Side-chain changes in a nanobody against a chordopoxvirus fusion protein

The target is a bacterial protein annotated as a chordopoxvirus fusion protein, or possibly one domain of it: MLNTLSIAETQKRTEELLLRLSENQRDMRKELKETRKQVGGLSMTVGYGLEDRAYKAMPGLLQRDFGIEVTSRLTRKFVRDNKGSDIEINIVGDGLRKNQKILIAGESKSQLSKNDIDRFIKKKLNRLEGIFPDIFPVLITFMIAQPDVEDYAKEKGIALYYSYDL

The starting binder is a nanobody of 122 residues: QVQLQESGGGLVQAGGSLRLSCTTSGFTSGLNVVSWFRQAPGEEREFVGAIAVSTGATYYADSVKGRFTISRDNAKNTFYLQMNSLKTEDTAVYYCAATNMYAVKESFMQYWGQGTQVTVSS

Computed backbone of the complex, before any changes:
């Protein structure tokens, strides 16, 4: 029959193992947090590179595909939204279509999902409503995440360009 | 296909009020803007106002600002143009139009109603 000292030794070992598991779990959470930060930073950097190429190429593409004359330099800038807050629009400039003014507003994603399209609408386009009555929204990407992203963008009234179009 | 039908036009005395309705039917889930236009005899069609479907933001021509109000029925695909303090200059055929674009001006509209006559007498 096991004695009280043997039970106490087993409890001590169990408590030590639980402490080690807890420490390992904290370490894994910390590494995951750091990995998420690095992935976010890389995705942002790739997006900036794609937007830089878009600034040069978009005037020709918008004229060819949509009859939009770009009348200002396409740049990144902060814009006051419909609640008085500042938001950053990654690609913004003025255009004319059939002699009517339209704001060109866009951004890039390295891999575009339907959720990214919904976020662009919610976080950018909806916040500009009431300020700019005529917006031409554009998204630029290296690749789509789902087969139906092109159709989804078209349904939502958003022009889509790939990096190789630039 | 999206279909638009205006109703509520008629004869009204200056200073009076009238409410127009635009009922949308068909595949309407992608509509982003509903706009109202008007055309008086011998004139070009002009912008009256618009509503952004998702946010409810509204836009008005200067000639109607403060007198006209655009709204929607949350339970139905119906949009209203409430016209108050009507003037004889408001006499026109009124059209509703819609688009999946984020734009209010005529050249961006994809779907059009047939129009309803509004006549404002002195």
């Amino acid at each position: 029959m096991l004695n009280t000292l043997s039970i106490a030794e087993t409890q001590k070992r169990t408590e030590e193992l639980l402490l080690r598991l807890s420490e390992n779990q904290r370490d894994m959470r910390k590494e995951l947090k750091e990995t998420r930060k690095q992935v976010g930073g890389l995705s942002m950097t790739v997006g900036y590179g794609l937007e830089d190429r878009a600034y040069k190429a978009m005037p020709g593409l918008l004229q060819r595909d949509f009859g939009i004359e770009v009348t200002s330099r396409l740049t990144r800038k902060f814009v006051r939204d419909n609640k008085g807050s500042d938001i950053e629009i990654n690609i913004v400039g003025d255009g004319l279509r059939k002699n009517q003014k339209i704001l060109i507003a866009g951004e890039s994603k390295s891999q575009l999902s339907k959720n990214d399209i919904d976020r662009f609408i919610k976080k950018k386009l909806n916040r500009l409503e009431g300020i700019f009555p005529d917006i031409f929204p554009v998204l630029i990407t290296f690749m789509i995440a789902q087969p139906d992203v092109e159709d989804y963008a078209k349904e939502k009234g958003i022009a889509l360009y790939y990096s190789y179009d630039l | 296909q999206v279909q638009l039908q205006e109703s509520g036009g008629g004869l009204v005395q200056a200073g009076g009020s009238l409410r127009l309705s635009c009922t949308t039917s068909g595949f309407t889930s992608g509509l982003n803007v509903v706009s109202w236009f008007r055309q008086a005899p011998g004139e070009e069609r002009e912008f009256v106002g618009a509503i952004a479907v998702s946010t409810g933001a509204t836009y008005y021509a200067d000639s109607v600002k403060g007198r006209f109000t655009i709204s929607r029925d949350n339970a139905k695909n119906t949009f209203y143009l409430q016209m108050n303090s009507l003037k004889t200059e408001d006499t026109a055929v009124y059209y509703c139009a819609a688009t999946n674009m984020y734009a209010v001006k005529e050249s961006f509209m994809q779907y059009w109603g047939q129009g309803t006559q509004v006549t404002v007498s002195s």

Residues are numbered sequentially along each chain, without an antibody numbering scheme. All structures, and all verdicts on whether a mutation helps, hurts or leaves binding alone, are computed rather than measured.

The site centres on the target's strand from Asp134 to Pro137. The binder's CDR3 lies along it, with Tyr102 pairing backbone to backbone with target Ile135, and reaches across to target Arg97, Gln100 and Ile102. CDR2 meets the target around Asn126, Glu129 and Gly130, while binder Asn32, in CDR1, hydrogen bonds to the backbone of target Lys156 at the end of a helix. Each variant is made from the current lead and compared with it, beginning with the starting design.

What happens with Val104Ala, in the middle of CDR3? The variant is less likely to bind, by the model, and is set aside. Valine rests against target Pro133 and makes a backbone hydrogen bond to target Asp134. Alanine keeps the bond but loses the proline contact, and binder Phe108 also comes away from target Asp134. The valine's two methyl groups appear to supply useful packing.

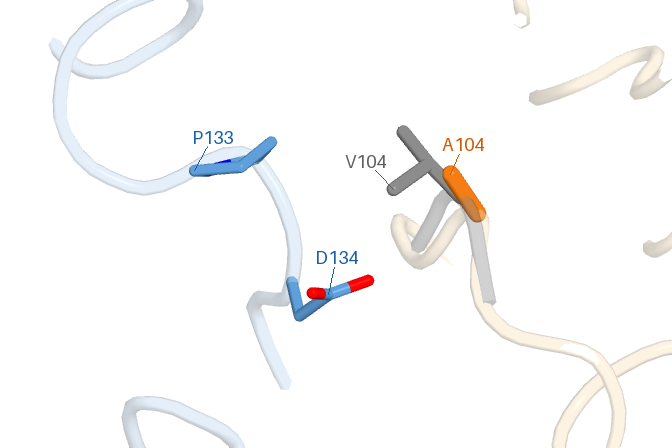
Val104Ala beside target Pro133 and Asp134, with the old side chain gray, the new one orange and the target's residues blue. Here and below, any dashes link polar atoms that lie close in one sampled model; the description keeps to bonds found in a majority of the models.

How does Ser54Glu + Phe108Leu fare? It is expected to reduce affinity greatly, so neither mutation is kept. Binder Ser54, in CDR2, only grazes target Asn126 and Glu129, whereas Phe108, in CDR3, lies against target Arg97, Ile102 and Asp134. The variant cannot be placed reliably on the target. Losing the aromatic ring could be responsible, as could bringing a negative charge near target Glu129.

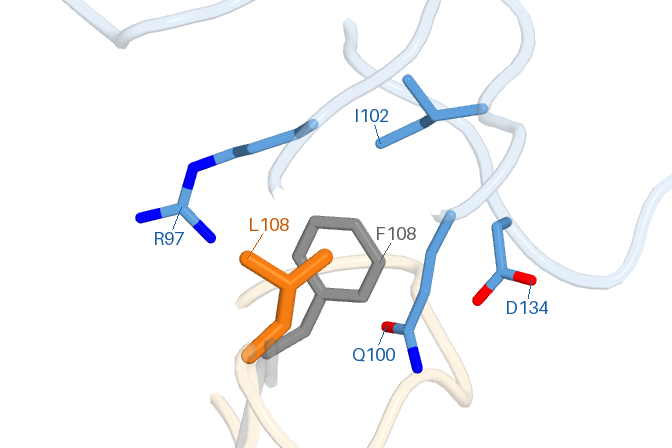
Phe108Leu, overlaid on the current lead's pose, with target Arg97, Gln100, Ile102 and Asp134.

What about Val104Pro? By the model, binding becomes much less likely, and valine stays. No dependable pose emerges to compare with valine's contacts at target Pro133 and Asp134. Proline is similar in size, but it lacks a backbone NH and restricts the chain's shape, which probably suits a stretch that binds through its backbone poorly.

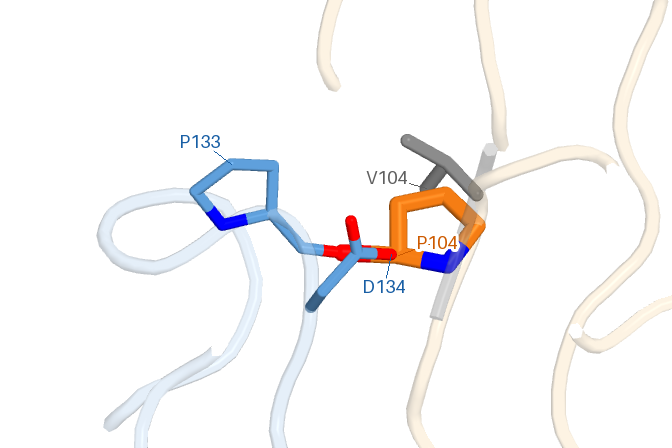
Val104Pro next to target Pro133 and Asp134.

Does Met101Ile, one hydrophobic CDR3 residue for another, make a difference? A large reduction in affinity is expected, and the mutation is dropped. Methionine lies on target Phe136, while the isoleucine variant has no clear placement. A flexible, unbranched chain may fit against that ring in a way that a chain branched near the backbone cannot.

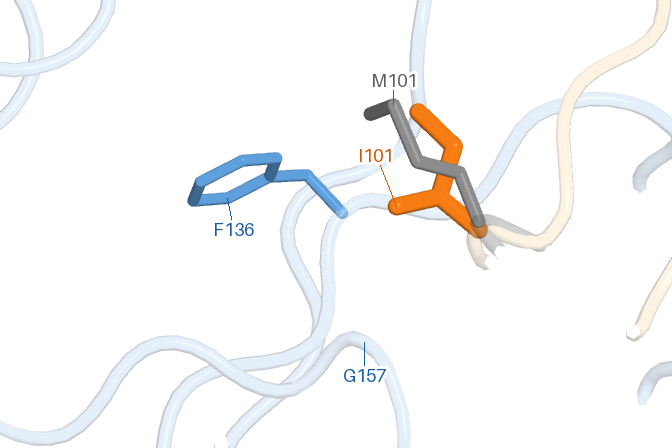
Met101Ile, overlaid on the current lead's pose, with target Phe136 and Gly157.

Moving to CDR2, what does Ala52Val do? It makes the nanobody less likely to bind, by the model, so alanine remains. That alanine just brushes target Glu129. The variant's pose is uncertain, but one reading is that there is too little room here for two more methyl groups.

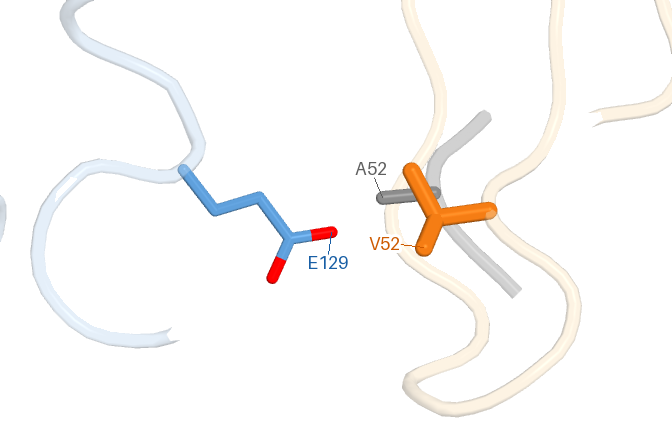
Ala52Val beside target Glu129.

What would you predict for Ser107His, in CDR3? It is expected to reduce affinity sharply and is not kept. Serine sits against target Lys98 and hydrogen bonds to target Gln100. With histidine the model settles on no convincing arrangement, perhaps because a ring is too bulky to stand in for the small hydroxyl.

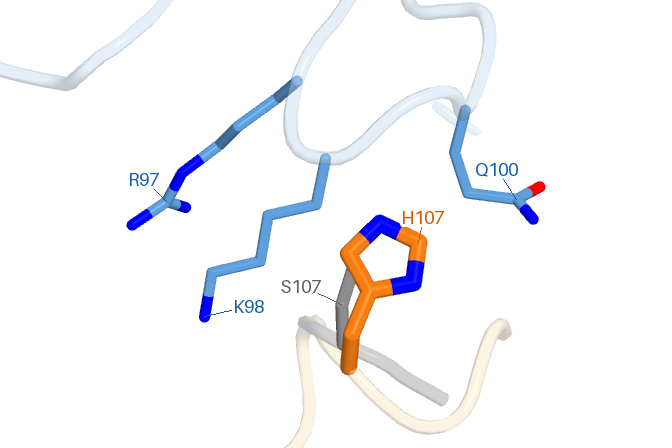
Ser107His among target Arg97, Lys98 and Gln100.

And if two tyrosines change together, in Tyr59Gly + Tyr102Ala? The model rates this variant far less likely to bind, and the current lead stands. Binder Tyr59, in CDR2, covers target Gly130 and Pro133 and hydrogen bonds to the glycine's backbone. Binder Tyr102 nestles against target Leu125, Ile135 and Pro137. Removing both rings leaves no trustworthy pose, plausibly through lost packing, though their shares cannot be separated.

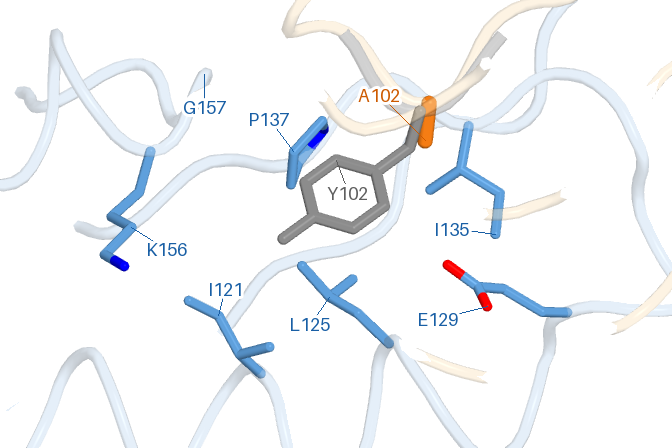
Tyr102Ala, overlaid on the current lead's pose, with target residues including Ile121, Leu125, Ile135 and Pro137.

How does a negative charge do near target Arg97 and Lys98, in Ser107Glu? Affinity is expected to fall, and serine is retained. The charges look complementary, yet no reliable structure shows anything replacing serine's hydrogen bond to target Gln100. As with histidine, the side chain may simply be too large.

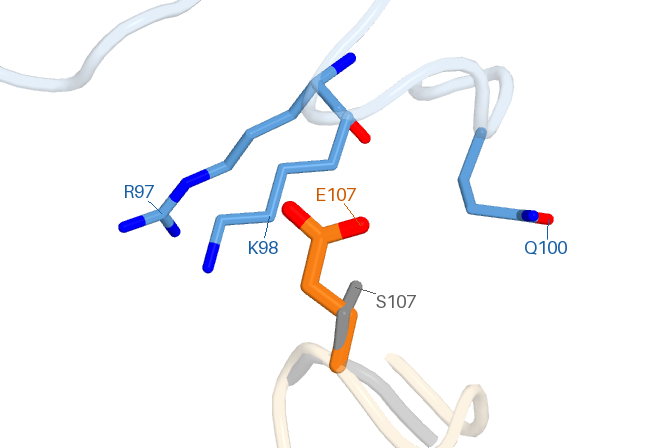
Ser107Glu with target Arg97, Lys98 and Gln100.

What comes of Lys105Arg, which keeps a positive charge in CDR3? It is expected to enhance affinity, and this variant becomes the current lead. Like lysine, arginine lies against target Gln100 and Asp134, making both a salt bridge and a backbone hydrogen bond to the aspartate. The contacts are the same, so they do not explain the gain.

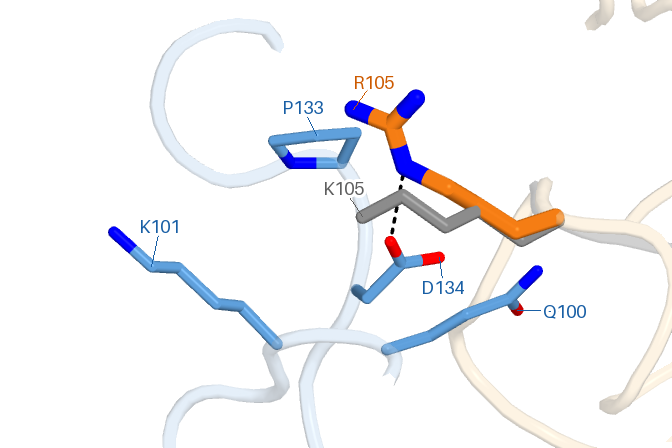
Lys105Arg near target Gln100, Lys101, Pro133 and Asp134.

What if two CDR3 aromatics are exchanged, in Tyr102Phe + Phe108Trp? The variant is more likely to bind, by the model, and both mutations join Arg105 in the current lead. Binder Phe102 keeps the tyrosine's contacts and adds target Ile121, in a hydrophobic patch that may suit a ring without a hydroxyl. The broader Trp108 stays on target Arg97 and Ile102 and trades target Asp134 for Phe136. Binder Asn100 also gains a hydrogen bond to the backbone of target Glu155. Either mutation, or both, could account for the improvement.

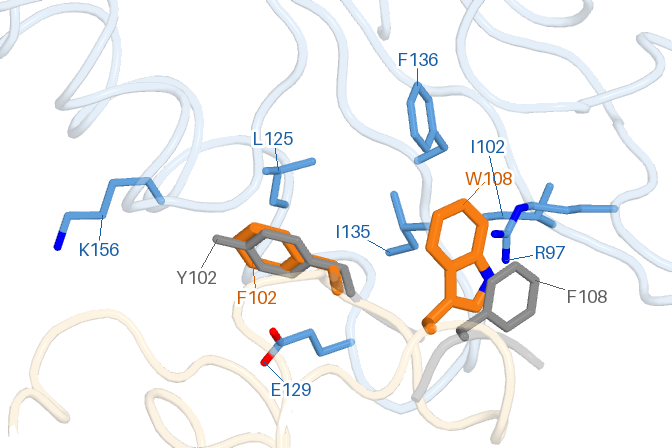
Tyr102Phe + Phe108Trp with target residues including Arg97, Ile102, Leu125, Ile135 and Phe136.

What does one more carbon do, in Val104Ile? It is expected to reduce affinity greatly, so valine stays. In the current lead, valine touches target Pro133 and makes backbone hydrogen bonds to both it and target Asp134. Isoleucine keeps the packing and the aspartate bond but loses the backbone pairing with the proline, and binder Thr55 loses its hydrogen bond to target Glu129. The extra bulk may nudge the chains out of alignment.

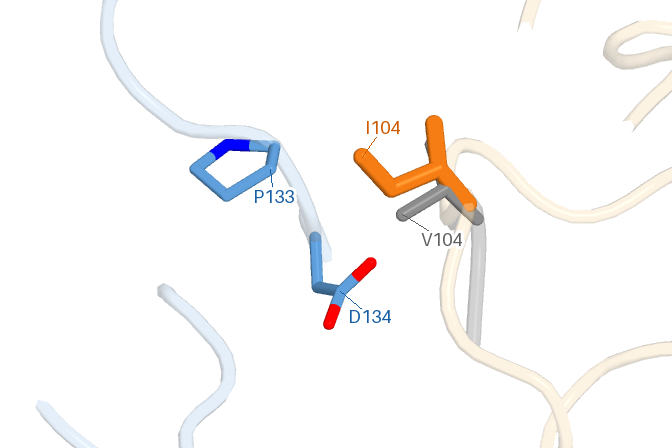
Val104Ile beside target Pro133 and Asp134.

How about Asn32Glu + Met101Tyr, spanning CDR1 and CDR3? Binding is much less likely, by the model, and the pair is discarded. Binder Asn32 bonds to the backbone of target Lys156, and Met101 now touches target Phe136 and Gly157. The variant's position is unresolved. Glutamate cannot donate a hydrogen bond as asparagine can, and tyrosine is wider and stiffer than methionine, so either might be at fault.

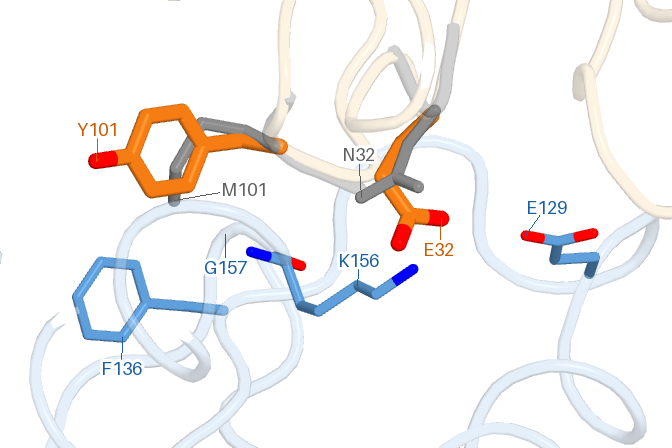
Asn32Glu + Met101Tyr, overlaid on the current lead's pose, with target Glu129, Phe136, Lys156 and Gly157.

What follows from Tyr59Leu, in CDR2? A steep drop in affinity is expected, and tyrosine is kept. Leucine still reaches target Pro133 but gives up both the packing and the hydrogen bond at target Gly130. The nanobody shifts, parting binder Phe27 from target Glu155 and breaking the bond from binder Asn32 to target Lys156. This suggests that the tyrosine helps orient the whole binder.

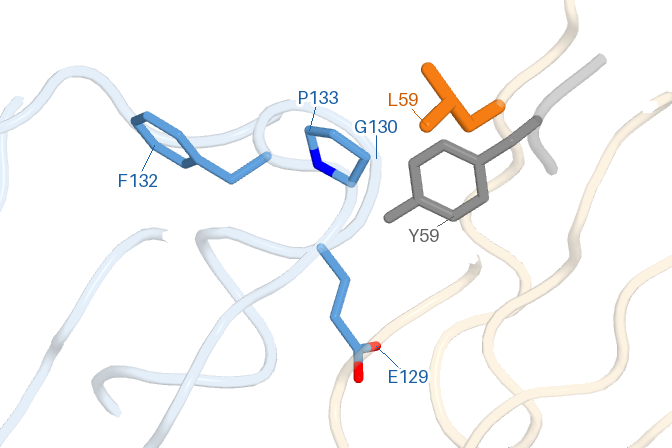
Tyr59Leu with target Glu129, Gly130, Phe132 and Pro133.

In CDR1, what does Gly30Ala change? The variant is about as likely to bind as before, by the model, and the current lead holds. Glycine scarcely reaches target Glu155, whereas alanine rests against it. Binder Ser29, however, loses its hydrogen bond to the same glutamate, so the two effects may cancel.

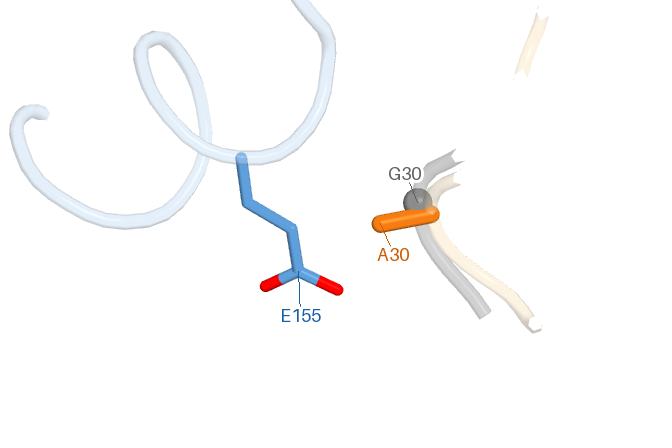
Gly30Ala beside target Glu155.

What would you expect from Arg105Ser, in CDR3? The model finds it more likely to bind, and it becomes the current lead. By this stage the arginine lies against target Gln100 and Asp134 without its earlier salt bridge. Serine hydrogen bonds to both and keeps the backbone bond to the aspartate. These short polar links seem to matter more than a positive charge, even though binder Phe27 loses its packing against target Glu155, and binder Phe102 its packing against target Ile135.

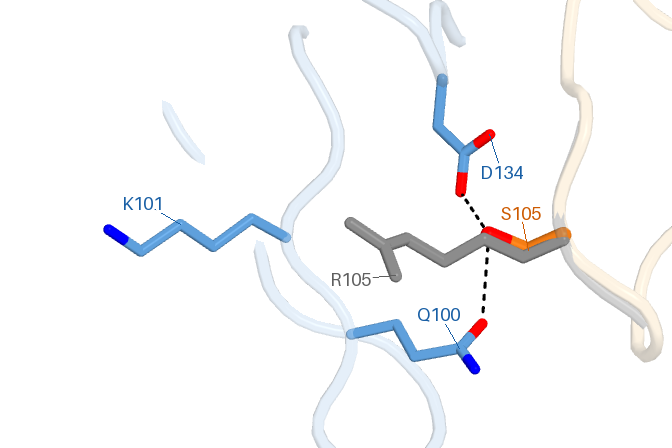
Arg105Ser near target Gln100, Lys101 and Asp134.

Where does Met101Asn + Ala103Tyr, both in CDR3, leave us? It is expected to reduce affinity severely, and neither mutation is carried forward. Methionine covers target Phe136 and Gly157, and alanine sits against target Asp134. No credible pose is found for the variant. Asparagine may give up hydrophobic contact and tyrosine may crowd the target's strand, but the pair cannot tell us which matters.

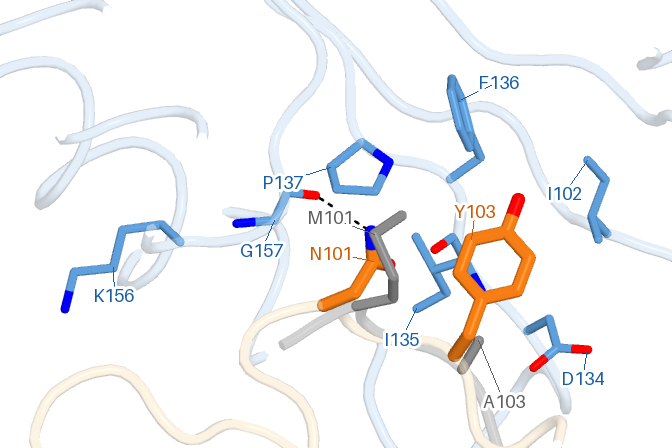
Met101Asn + Ala103Tyr with target residues including Asp134, Ile135, Phe136 and Gly157.

How does a positive charge fare in Ser107Arg? By the model, this variant is far less likely to bind, so serine stays. Its hydrogen bonds now reach target Arg97 and Gln100, while the arginine variant cannot be positioned with confidence. Repulsion from target Arg97 and Lys98 may contribute, but histidine and glutamate also do poorly here, making size the simpler common explanation.

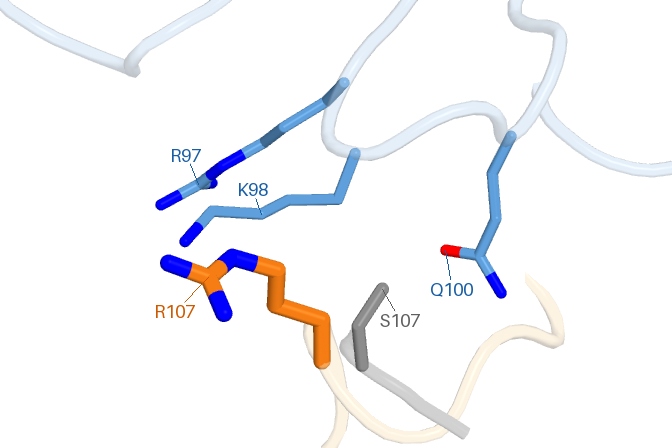
Ser107Arg among target Arg97, Lys98 and Gln100.

And Gly30Lys, next to an acidic target residue? Affinity is expected to stay about the same, and the mutation is not adopted. Lysine leans on target Glu155, which glycine hardly touches, but forms no salt bridge. Together with the alanine variant, this suggests a tolerant edge of the interface where added contact earns little.

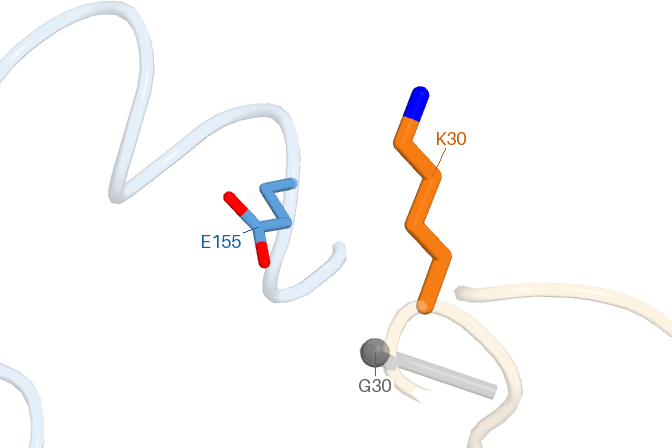
Gly30Lys beside target Glu155.

The best design overall carries Tyr102Phe + Lys105Ser + Phe108Trp. By the model it is far more likely to bind than the starting nanobody, and its interface is predicted with confidence.

Its sequence is: QVQLQESGGGLVQAGGSLRLSCTTSGFTSGLNVVSWFRQAPGEEREFVGAIAVSTGATYYADSVKGRFTISRDNAKNTFYLQMNSLKTEDTAVYYCAATNMFAVSESWMQYWGQGTQVTVSS

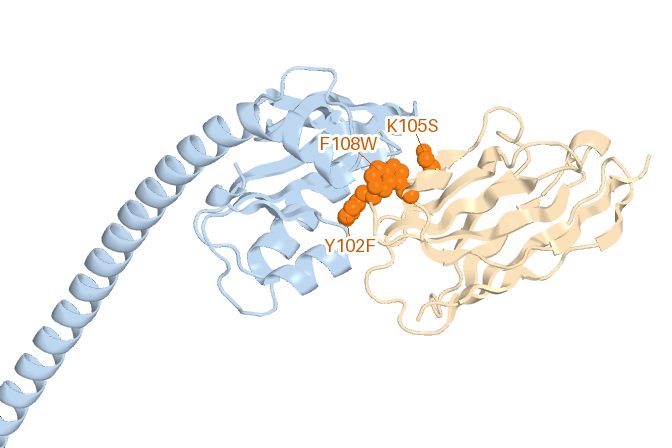
The whole final complex, with the target pale blue, the binder pale orange and the side chains that differ from the start as orange spheres.

So what does this target want from a binder? The predictions favor a CDR3 that pairs its backbone with target Pro133 and Ile135 and surrounds those bonds with well-fitted hydrophobic side chains. Binder Phe102 meets target Ile121, Leu125 and Pro137, and binder Trp108 meets target Arg97, Ile102 and Phe136, two choices supported as a pair. Binder position 104 does best with valine, ahead of alanine, proline and isoleucine, and position 101 with a flexible methionine against target Phe136.

For the polar contacts, the predictions favor serines at binder positions 105 and 107, which between them hydrogen bond to target Arg97, Gln100 and Asp134. In CDR2 they favor Tyr59, with its bond to the backbone of target Gly130, and a small alanine at position 52. Binder Asn32 and Ala103 are reasonable to keep, although neither is changed alone, and position 30 accepts alanine or lysine without predicted gain. The changes to avoid in the binder, by the model, are added bulk at 52, 104 or 107, a trimmed side chain or proline at 104, branching near the backbone at 101, and loss of the tyrosine at 59.